Student: The target is a SnoaL-like protein from Actinomycetes: MNQPTHSVTDRALGAEIAYAIAAQDAEALRRVLSTPVTFRAVTPRRFWDAETAVGAVDIILGTWFGPDKQVTEMTSLATDSVGDVKKVSYRLSVELESGPSVIEQVIYYAETDGQITDLRLVCSGFRPS
The starting minibinder is: QKKKVEDLSPEEALDALMVVYSRGPDDEDWERIADEFFEAYQDGDKEKVYKLLRAAMKANGYTLDDLLQ

Computed backbone of the complex, before any changes:
Amino acid sequence: MNQPTHSVTDRALGAEIAYAIAAQDAEALRRVLSTPVTFRAVTPRRFWDAETAVGAVDIILGTWFGPDKQVTEMTSLATDSVGDVKKVSYRLSVELESGPSVIEQVIYYAETDGQITDLRLVCSGFRPS
Amino acid sequence: QKKKVEDLSPEEALDALMVVYSRGPDDEDWERIADEFFEAYQDGDKEKVYKLLRAAMKANGYTLDDLLQ
Repeated sequence: MNQPTHSVTDRALGAEIAYAIAAQDAEALRRVLSTPVTFRAVTPRRFWDAETAVGAVDIILGTWFGPDKQVTEMTSLATDSVGDVKKVSYRLSVELESGPSVIEQVIYYAETDGQITDLRLVCSGFRPS
Repeated sequence: QKKKVEDLSPEEALDALMVVYSRGPDDEDWERIADEFFEAYQDGDKEKVYKLLRAAMKANGYTLDDLLQ
């Protein structure tokens, strides 16, 4: 029996946080983030920071991907490492009231004991698709 | 021969900057540099991307070898 050796996404925390964001799943996000956490993000012309998993989830799902927005698909996902820093990038299709949009995010993170302890995110902002 | 900042792709430059972010002191100057950097990155302004990366490296004492191991 040959099992695929491509299991890159089934254990990486970067893939898990990307899927949690794409599912707009607050409990999944809280599980992968530690408290305390260093959460820092840059969206077009705006900085965001939080020091707890709850605070980070409030930003991600309360503001960026709030109840008025629906993530409909994750169209790309890639994981990587830059030295000892872990990286995940993804592209989401999102239905806004103004119409269909895309957004791209790249996360650089560190982890301890199966949770993310330091997370730095850059974000494209929503663009019409 | 050592790589120069100008040899980096825009994505490699973003990686390098974000490693500075992850390892350096958390001060107000890097937040301003990161904001300007990401704007230049989105605009495809390579010259500004490289200028900002060099500034971040100098302010924090990093070489490319330190960042892109």

Tutor: All structures and binding effects here are inferred by computation rather than observed.

Student: In the binder's first helix, Val19 rests against target Val82 and Val85, while Ser22 grazes target Val85 and Arg120. What's the binding outcome of Val19Phe/Ser22Ile?

Tutor: A large predicted reduction. The mutant has no reliable placement on the target. One of the larger side chains may not fit, but this pair alone cannot say which.

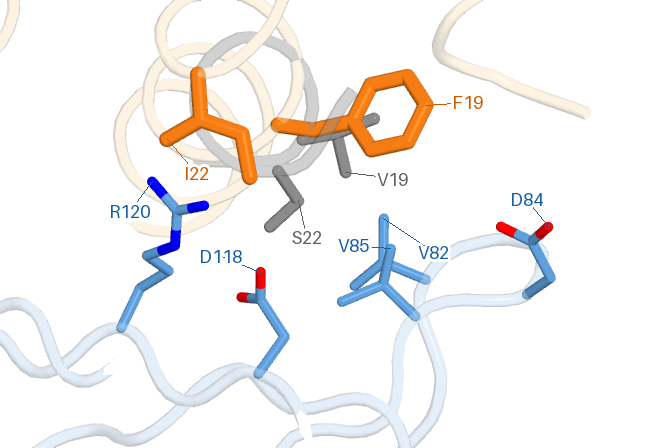
Val19Phe/Ser22Ile laid onto the parent pose near target Val82, Val85 and Arg120, with old side chains gray, new ones orange and target residues blue. Only one of the repeated predictions is pictured each time, with dashes for its possible hydrogen bonds; the text follows the consensus of the predictions, so the two can differ.

Student: Binder Leu17 has no steady target contact, and Ser22 only its light ones. Can Leu17Phe/Ser22Ile out-bind the parent sequence?

Tutor: Yes, by a wide predicted margin, and it becomes the parent sequence. The pose shifts, and Ile22 settles against target Val85, Tyr109, Asp118 and Arg120, while Phe17 makes no steady contact. Isoleucine probably covers surface that serine cannot, though Phe17 could help indirectly. This also points to Phe19 as the earlier problem.

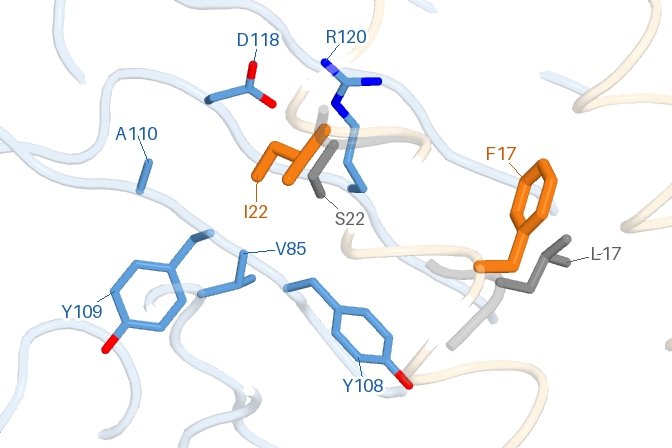
Leu17Phe/Ser22Ile with target Val85, Tyr109, Asp118 and Arg120.

Student: Binder Asp15 touches target Val82, forms a salt bridge with Lys87 and hydrogen-bonds to Tyr108. Does Asp15Ala impair binding?

Tutor: Yes, predicted binding is severely impaired, and no dependable pose emerges. Alanine can make neither polar interaction, so the carboxylate appears to anchor the first helix.

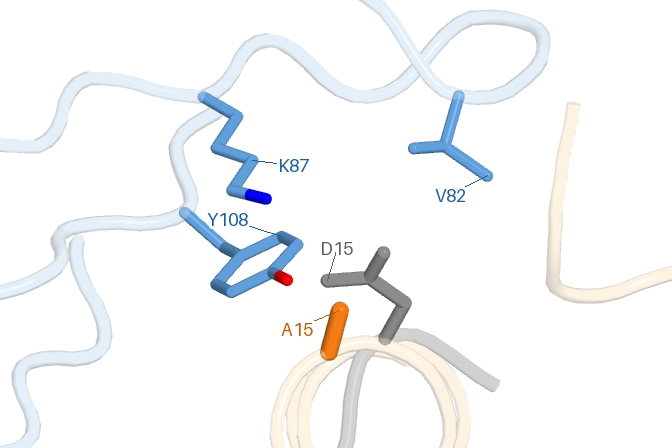
Asp15Ala with target Val82, Lys87 and Tyr108.

Student: Binder Arg23 forms a salt bridge with target Asp84, and Glu39, in the second helix, brushes target Phe47. Is Arg23Met/Glu39Arg likely to strengthen binding?

Tutor: No, it is predicted to weaken it greatly. Met23 has no steady partner, and Arg39 still only brushes Phe47. The lost charge pair is a plausible cause, although the charge reversal at 39 may contribute.

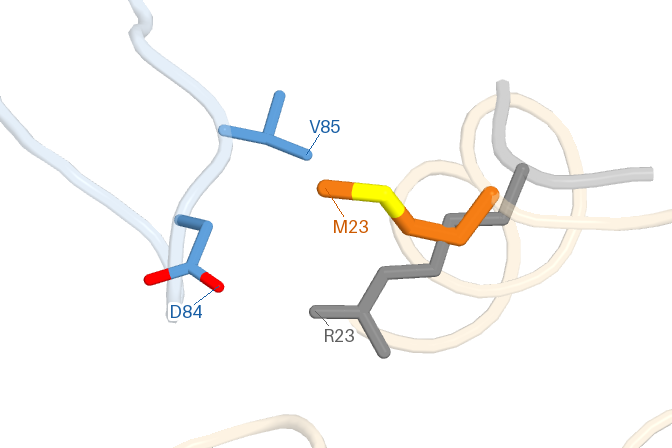
Arg23Met with target Asp84 and Val85.

Student: Asp35, in the binder's second helix, lies against target Phe47. What does Asp35Leu do to binding?

Tutor: It brings a predicted improvement, and the edit joins the parent sequence. Leu35 reaches target Val42, Arg45, Arg46 and Phe47. Despite their charged tips, arginines have hydrocarbon stems, so this patch probably suits leucine better than a carboxylate that prefers water.

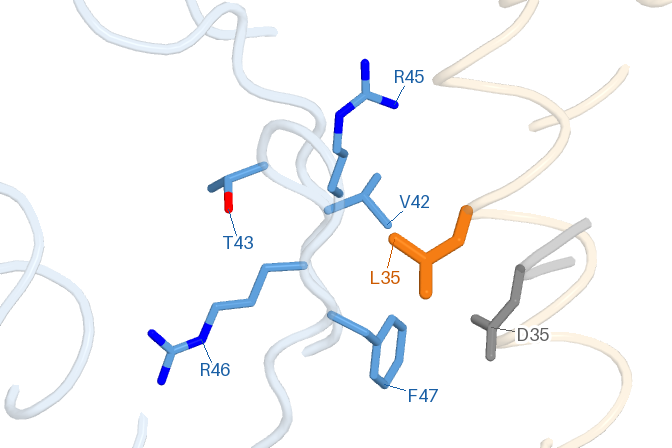
Asp35Leu with target Val42, Arg45, Arg46 and Phe47.

Student: Binder Leu14 lightly touches target Tyr108 and Val122, and Leu68, in the fourth helix, skims target Val82 and Gly83. Can Leu14Phe/Leu68Trp out-bind the parent sequence?

Tutor: No, it falls far short in the prediction. Phe14 presses against Tyr108 and Val122, and Trp68 against Val82, but binder Phe38, Gln42 and Gln69 lose their respective contacts with target Cys123, Ser124 and Gly83. The added bulk may gain local contact at the expense of the overall fit.

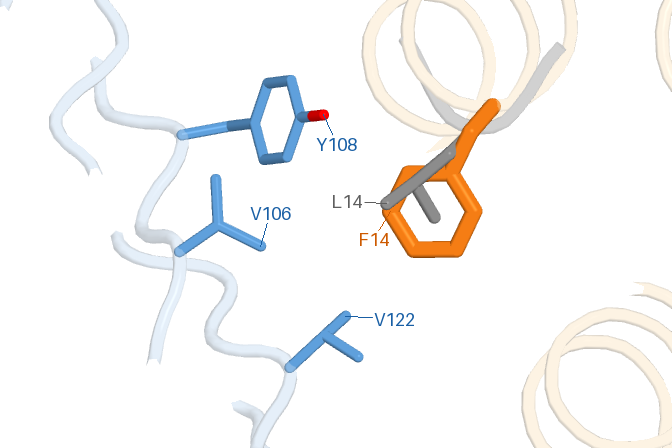
Leu14Phe with target Val106, Tyr108 and Val122.

Student: Binder Leu35 covers the patch from target Val42 to Phe47, and binder Phe38 contacts target Val42, Val122 and Cys123. Does Leu35Asp/Phe38Met impair binding?

Tutor: Yes, modelled binding drops sharply. Asp35 keeps only Phe47, and Met38 holds both valines but loses Cys123. Undoing the helpful leucine probably explains part of the drop; methionine's share is uncertain.

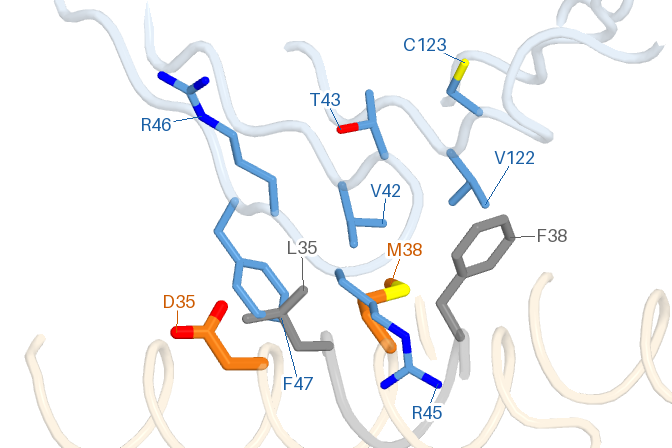
Leu35Asp/Phe38Met with target Val42, Phe47, Val122 and Cys123.

Student: Binder Phe38 has those same three partners, while Leu67, in the fourth helix, just reaches target Val82 and Gly83. Is Phe38Leu/Leu67Phe likely to strengthen binding?

Tutor: No, weaker binding is expected. Phe67 remains marginal, and Leu38 keeps target Val42 and Val122 but, like methionine, misses Cys123. Reaching that cysteine may matter, though neither mutant isolates position 38.

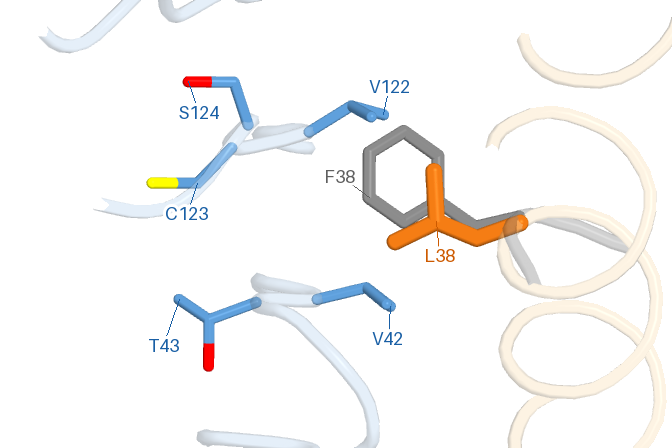
Phe38Leu with target Val42, Val122 and Cys123.

Student: Asp43 and Ala55, in the binder's second and third helices, have no stable target contacts. What's the binding outcome of Asp43Ser/Ala55Ile?

Tutor: No meaningful shift is predicted, so the parent sequence stays. Neither new residue engages the target, which probably explains the tolerance.

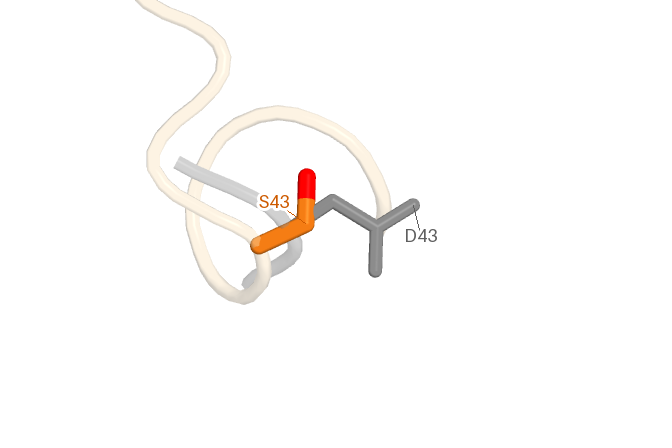
Asp43Ser, with no target residue close enough to draw.

Student: Binder Glu11 forms a salt bridge with target Lys87, and Leu14 grazes target Tyr108 and Val122. Can Glu11Ser/Leu14Lys bind better than the parent sequence?

Tutor: No, it is predicted to fall short. Ser11 loses the bridge. Lys14 hydrogen-bonds to Tyr108 but sits near the positive Lys87, so the mutant seems to trade attraction for repulsion.

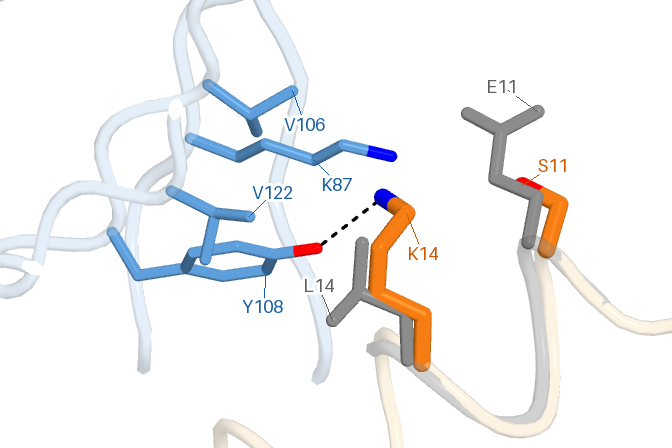
Glu11Ser/Leu14Lys with target Lys87, Tyr108 and Val122.

Student: Binder Val19 sits on target Val82 and Val85, and the binder's terminal Gln69 on target Gly83. Does Val19Ile/Gln69Ile impair binding?

Tutor: Yes, computed binding is impaired. Ile19 meets the same two valines, and Ile69 lies against Val82 instead of Gly83. These contacts offer no clear explanation.

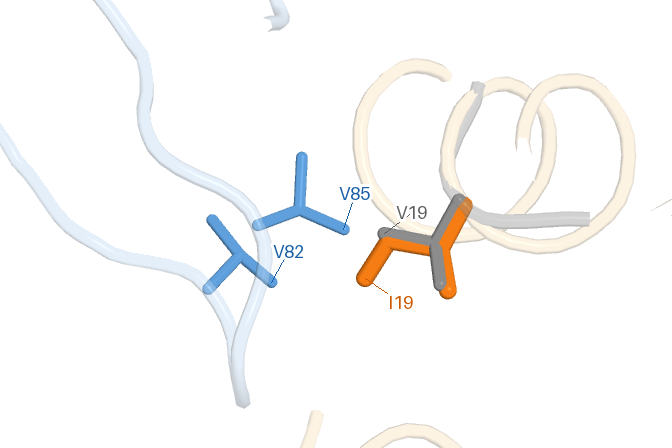
Val19Ile with target Val82 and Val85.

Student: Binder Tyr21 leans on target Arg120 and makes a backbone hydrogen bond with it, while Arg23 pairs with target Asp84. Is Tyr21Glu/Arg23Ala likely to strengthen binding?

Tutor: No, the prediction is weaker binding. Glu21 hardly reaches Arg120 despite their opposite charges, and Ala23 has no steady contact. Losing the ring's packing, the salt bridge or both could be responsible.

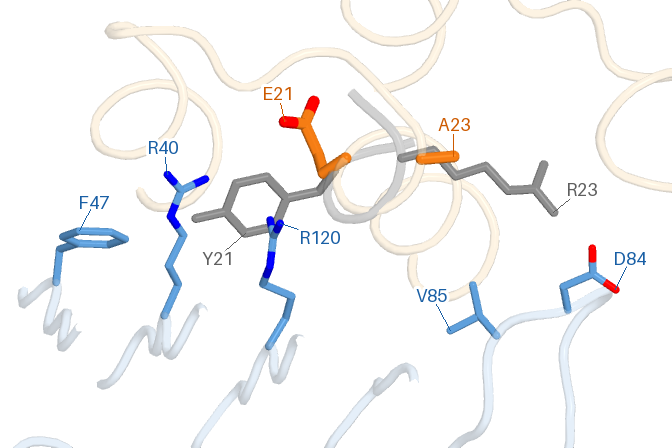
Tyr21Glu/Arg23Ala with target Asp84, Val85 and Arg120.

Student: Binder Gln69 touches target Gly83. What's the binding outcome of Gln69Ile alone?

Tutor: Essentially no predicted change, and the edit is not kept. Ile69 only skims target Val82. This implicates Val19Ile in the earlier loss, perhaps because position 19 has little room for even one more carbon.

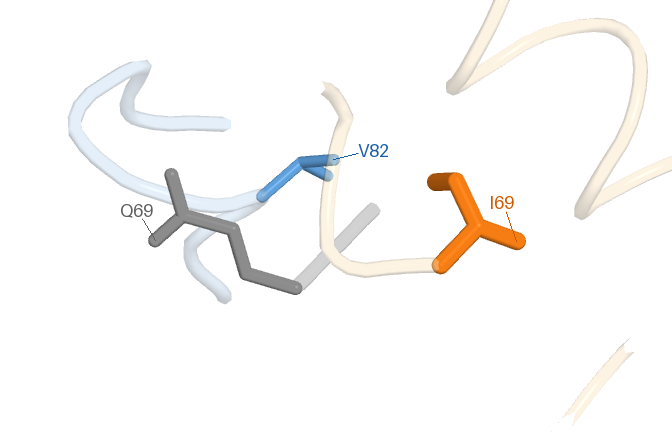
Gln69Ile near target Val82, with the old binder laid onto the new pose.

Student: Binder Glu11 pairs with target Lys87, and Met18 nestles among target Tyr108, Arg120 and Val122. Can Glu11Tyr/Met18Glu out-bind the parent sequence?

Tutor: No, its modelled binding is far weaker. Tyr11 has no steady contact, and the pose shifts. Glu18 now touches target Val82, bridges to Lys87 and hydrogen-bonds to Tyr108, while binder Asp15 loses those very interactions. The new carboxylate seems to displace an existing anchor while giving up methionine's nonpolar packing.

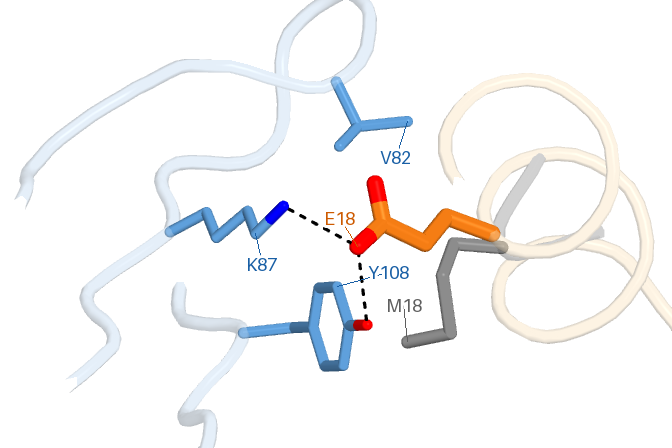
Met18Glu near target Val82, Lys87 and Tyr108, with the old binder laid onto the new pose.

Student: Binder Ile22 contacts target Val85, Tyr109, Asp118 and Arg120. In the second helix, Glu31 bridges to target Arg40 and rests on Phe47, close to the negative Asp49. Does Ile22Glu/Glu31Met impair binding?

Tutor: Yes, heavily in the prediction, which finds no convincing pose. Burying a charge in isoleucine's place, beside target Asp118, is a likely cost, though losing the bridge at 31 may also count.

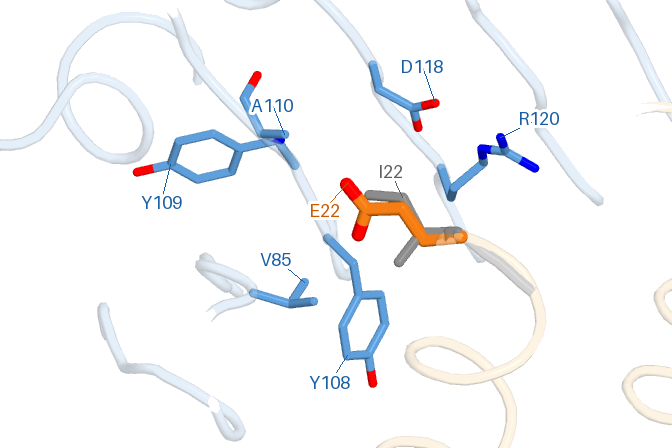
Ile22Glu with target Val85, Tyr109, Asp118 and Arg120.

Student: Binder Tyr21 engages target Arg120, and Arg23 bridges to target Asp84. Is Tyr21Ile/Arg23Asn likely to strengthen binding?

Tutor: No, it is expected to weaken it. Ile21 makes only glancing contact with Arg120, and Asn23 offers Asp84 a hydrogen bond in place of a salt bridge. The ring and the positive charge again look useful, but their effects cannot be separated.

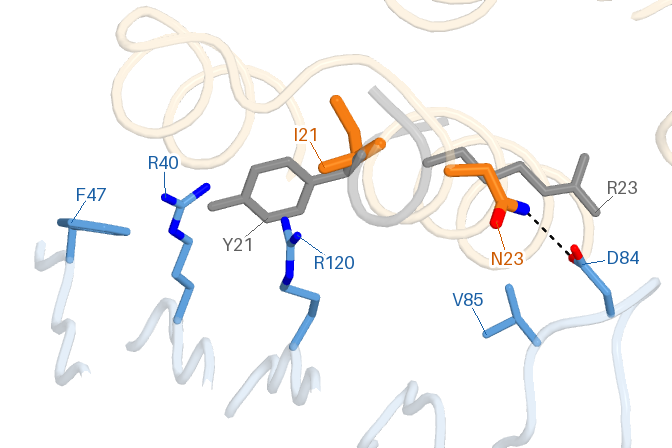
Tyr21Ile/Arg23Asn with target Asp84, Val85 and Arg120.

Student: Binder Glu31 sits by target Arg40, Phe47 and Asp49, and binder Phe38 against target Val42, Val122 and Cys123. What's the binding outcome of Glu31Trp/Phe38Asn?

Tutor: A predicted improvement, and both edits are kept. Trp31 spreads across Arg40, Phe47 and Asp49, giving up a salt bridge but removing a like-charge pairing. Asn38 still touches both valines and hydrogen-bonds to the backbone of Val42 and Cys123, which leucine and methionine do not. Either edit, or both, could supply the gain.

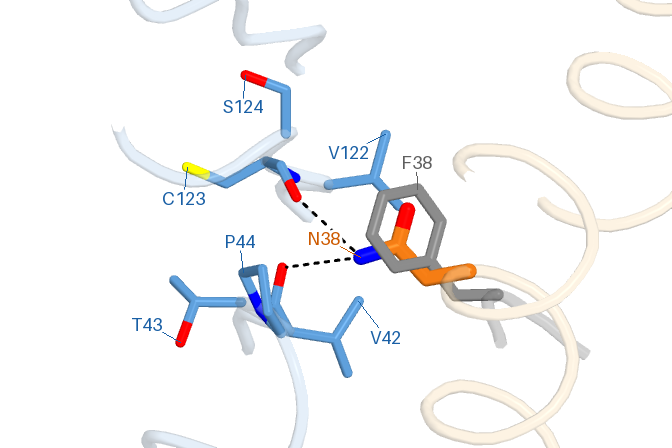
Phe38Asn with target Val42, Val122 and Cys123.

Student: Which design comes out best overall?

Tutor: The one carrying Leu17Phe/Ser22Ile/Glu31Trp/Asp35Leu/Phe38Asn, which has a confidently modelled interface and is predicted to bind far better than the start: QKKKVEDLSPEEALDAFMVVYIRGPDDEDWWRIALEFNEAYQDGDKEKVYKLLRAAMKANGYTLDDLLQ

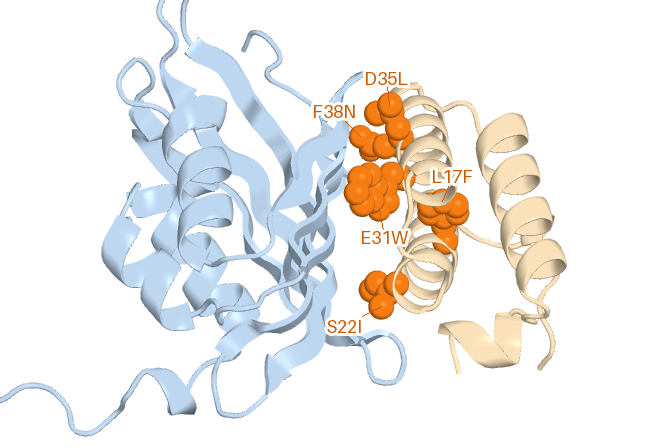
The final complex, with the target pale blue, the binder pale orange and side chains that differ from the start as orange spheres.

Student: What does this target want from a binder?

Tutor: The predictions favor two helices laid against its strands. On the first, they favor nonpolar Leu14, Met18, Val19 and Ile22 over target Val82, Val85, Tyr108 and Val122, with binder Tyr21 against target Arg120. Complementary charges border that patch: binder Asp15 and Glu11 for target Lys87, and binder Arg23 for target Asp84. Of these, Asp15 has the most direct support.

On the second helix, they favor leucine at 35, plus the combination of a broad aromatic at 31 over target Phe47 and a small amide at 38 that reaches the target's backbone.

They disfavor removing the Asp15 carboxylate and, judging from paired edits, adding bulk at 14 or 19, putting a positive charge at 14, placing acids at 18 or 22, or giving up Tyr21 and Arg23. The edits tried at 43, 55 and 69 appear to offer little.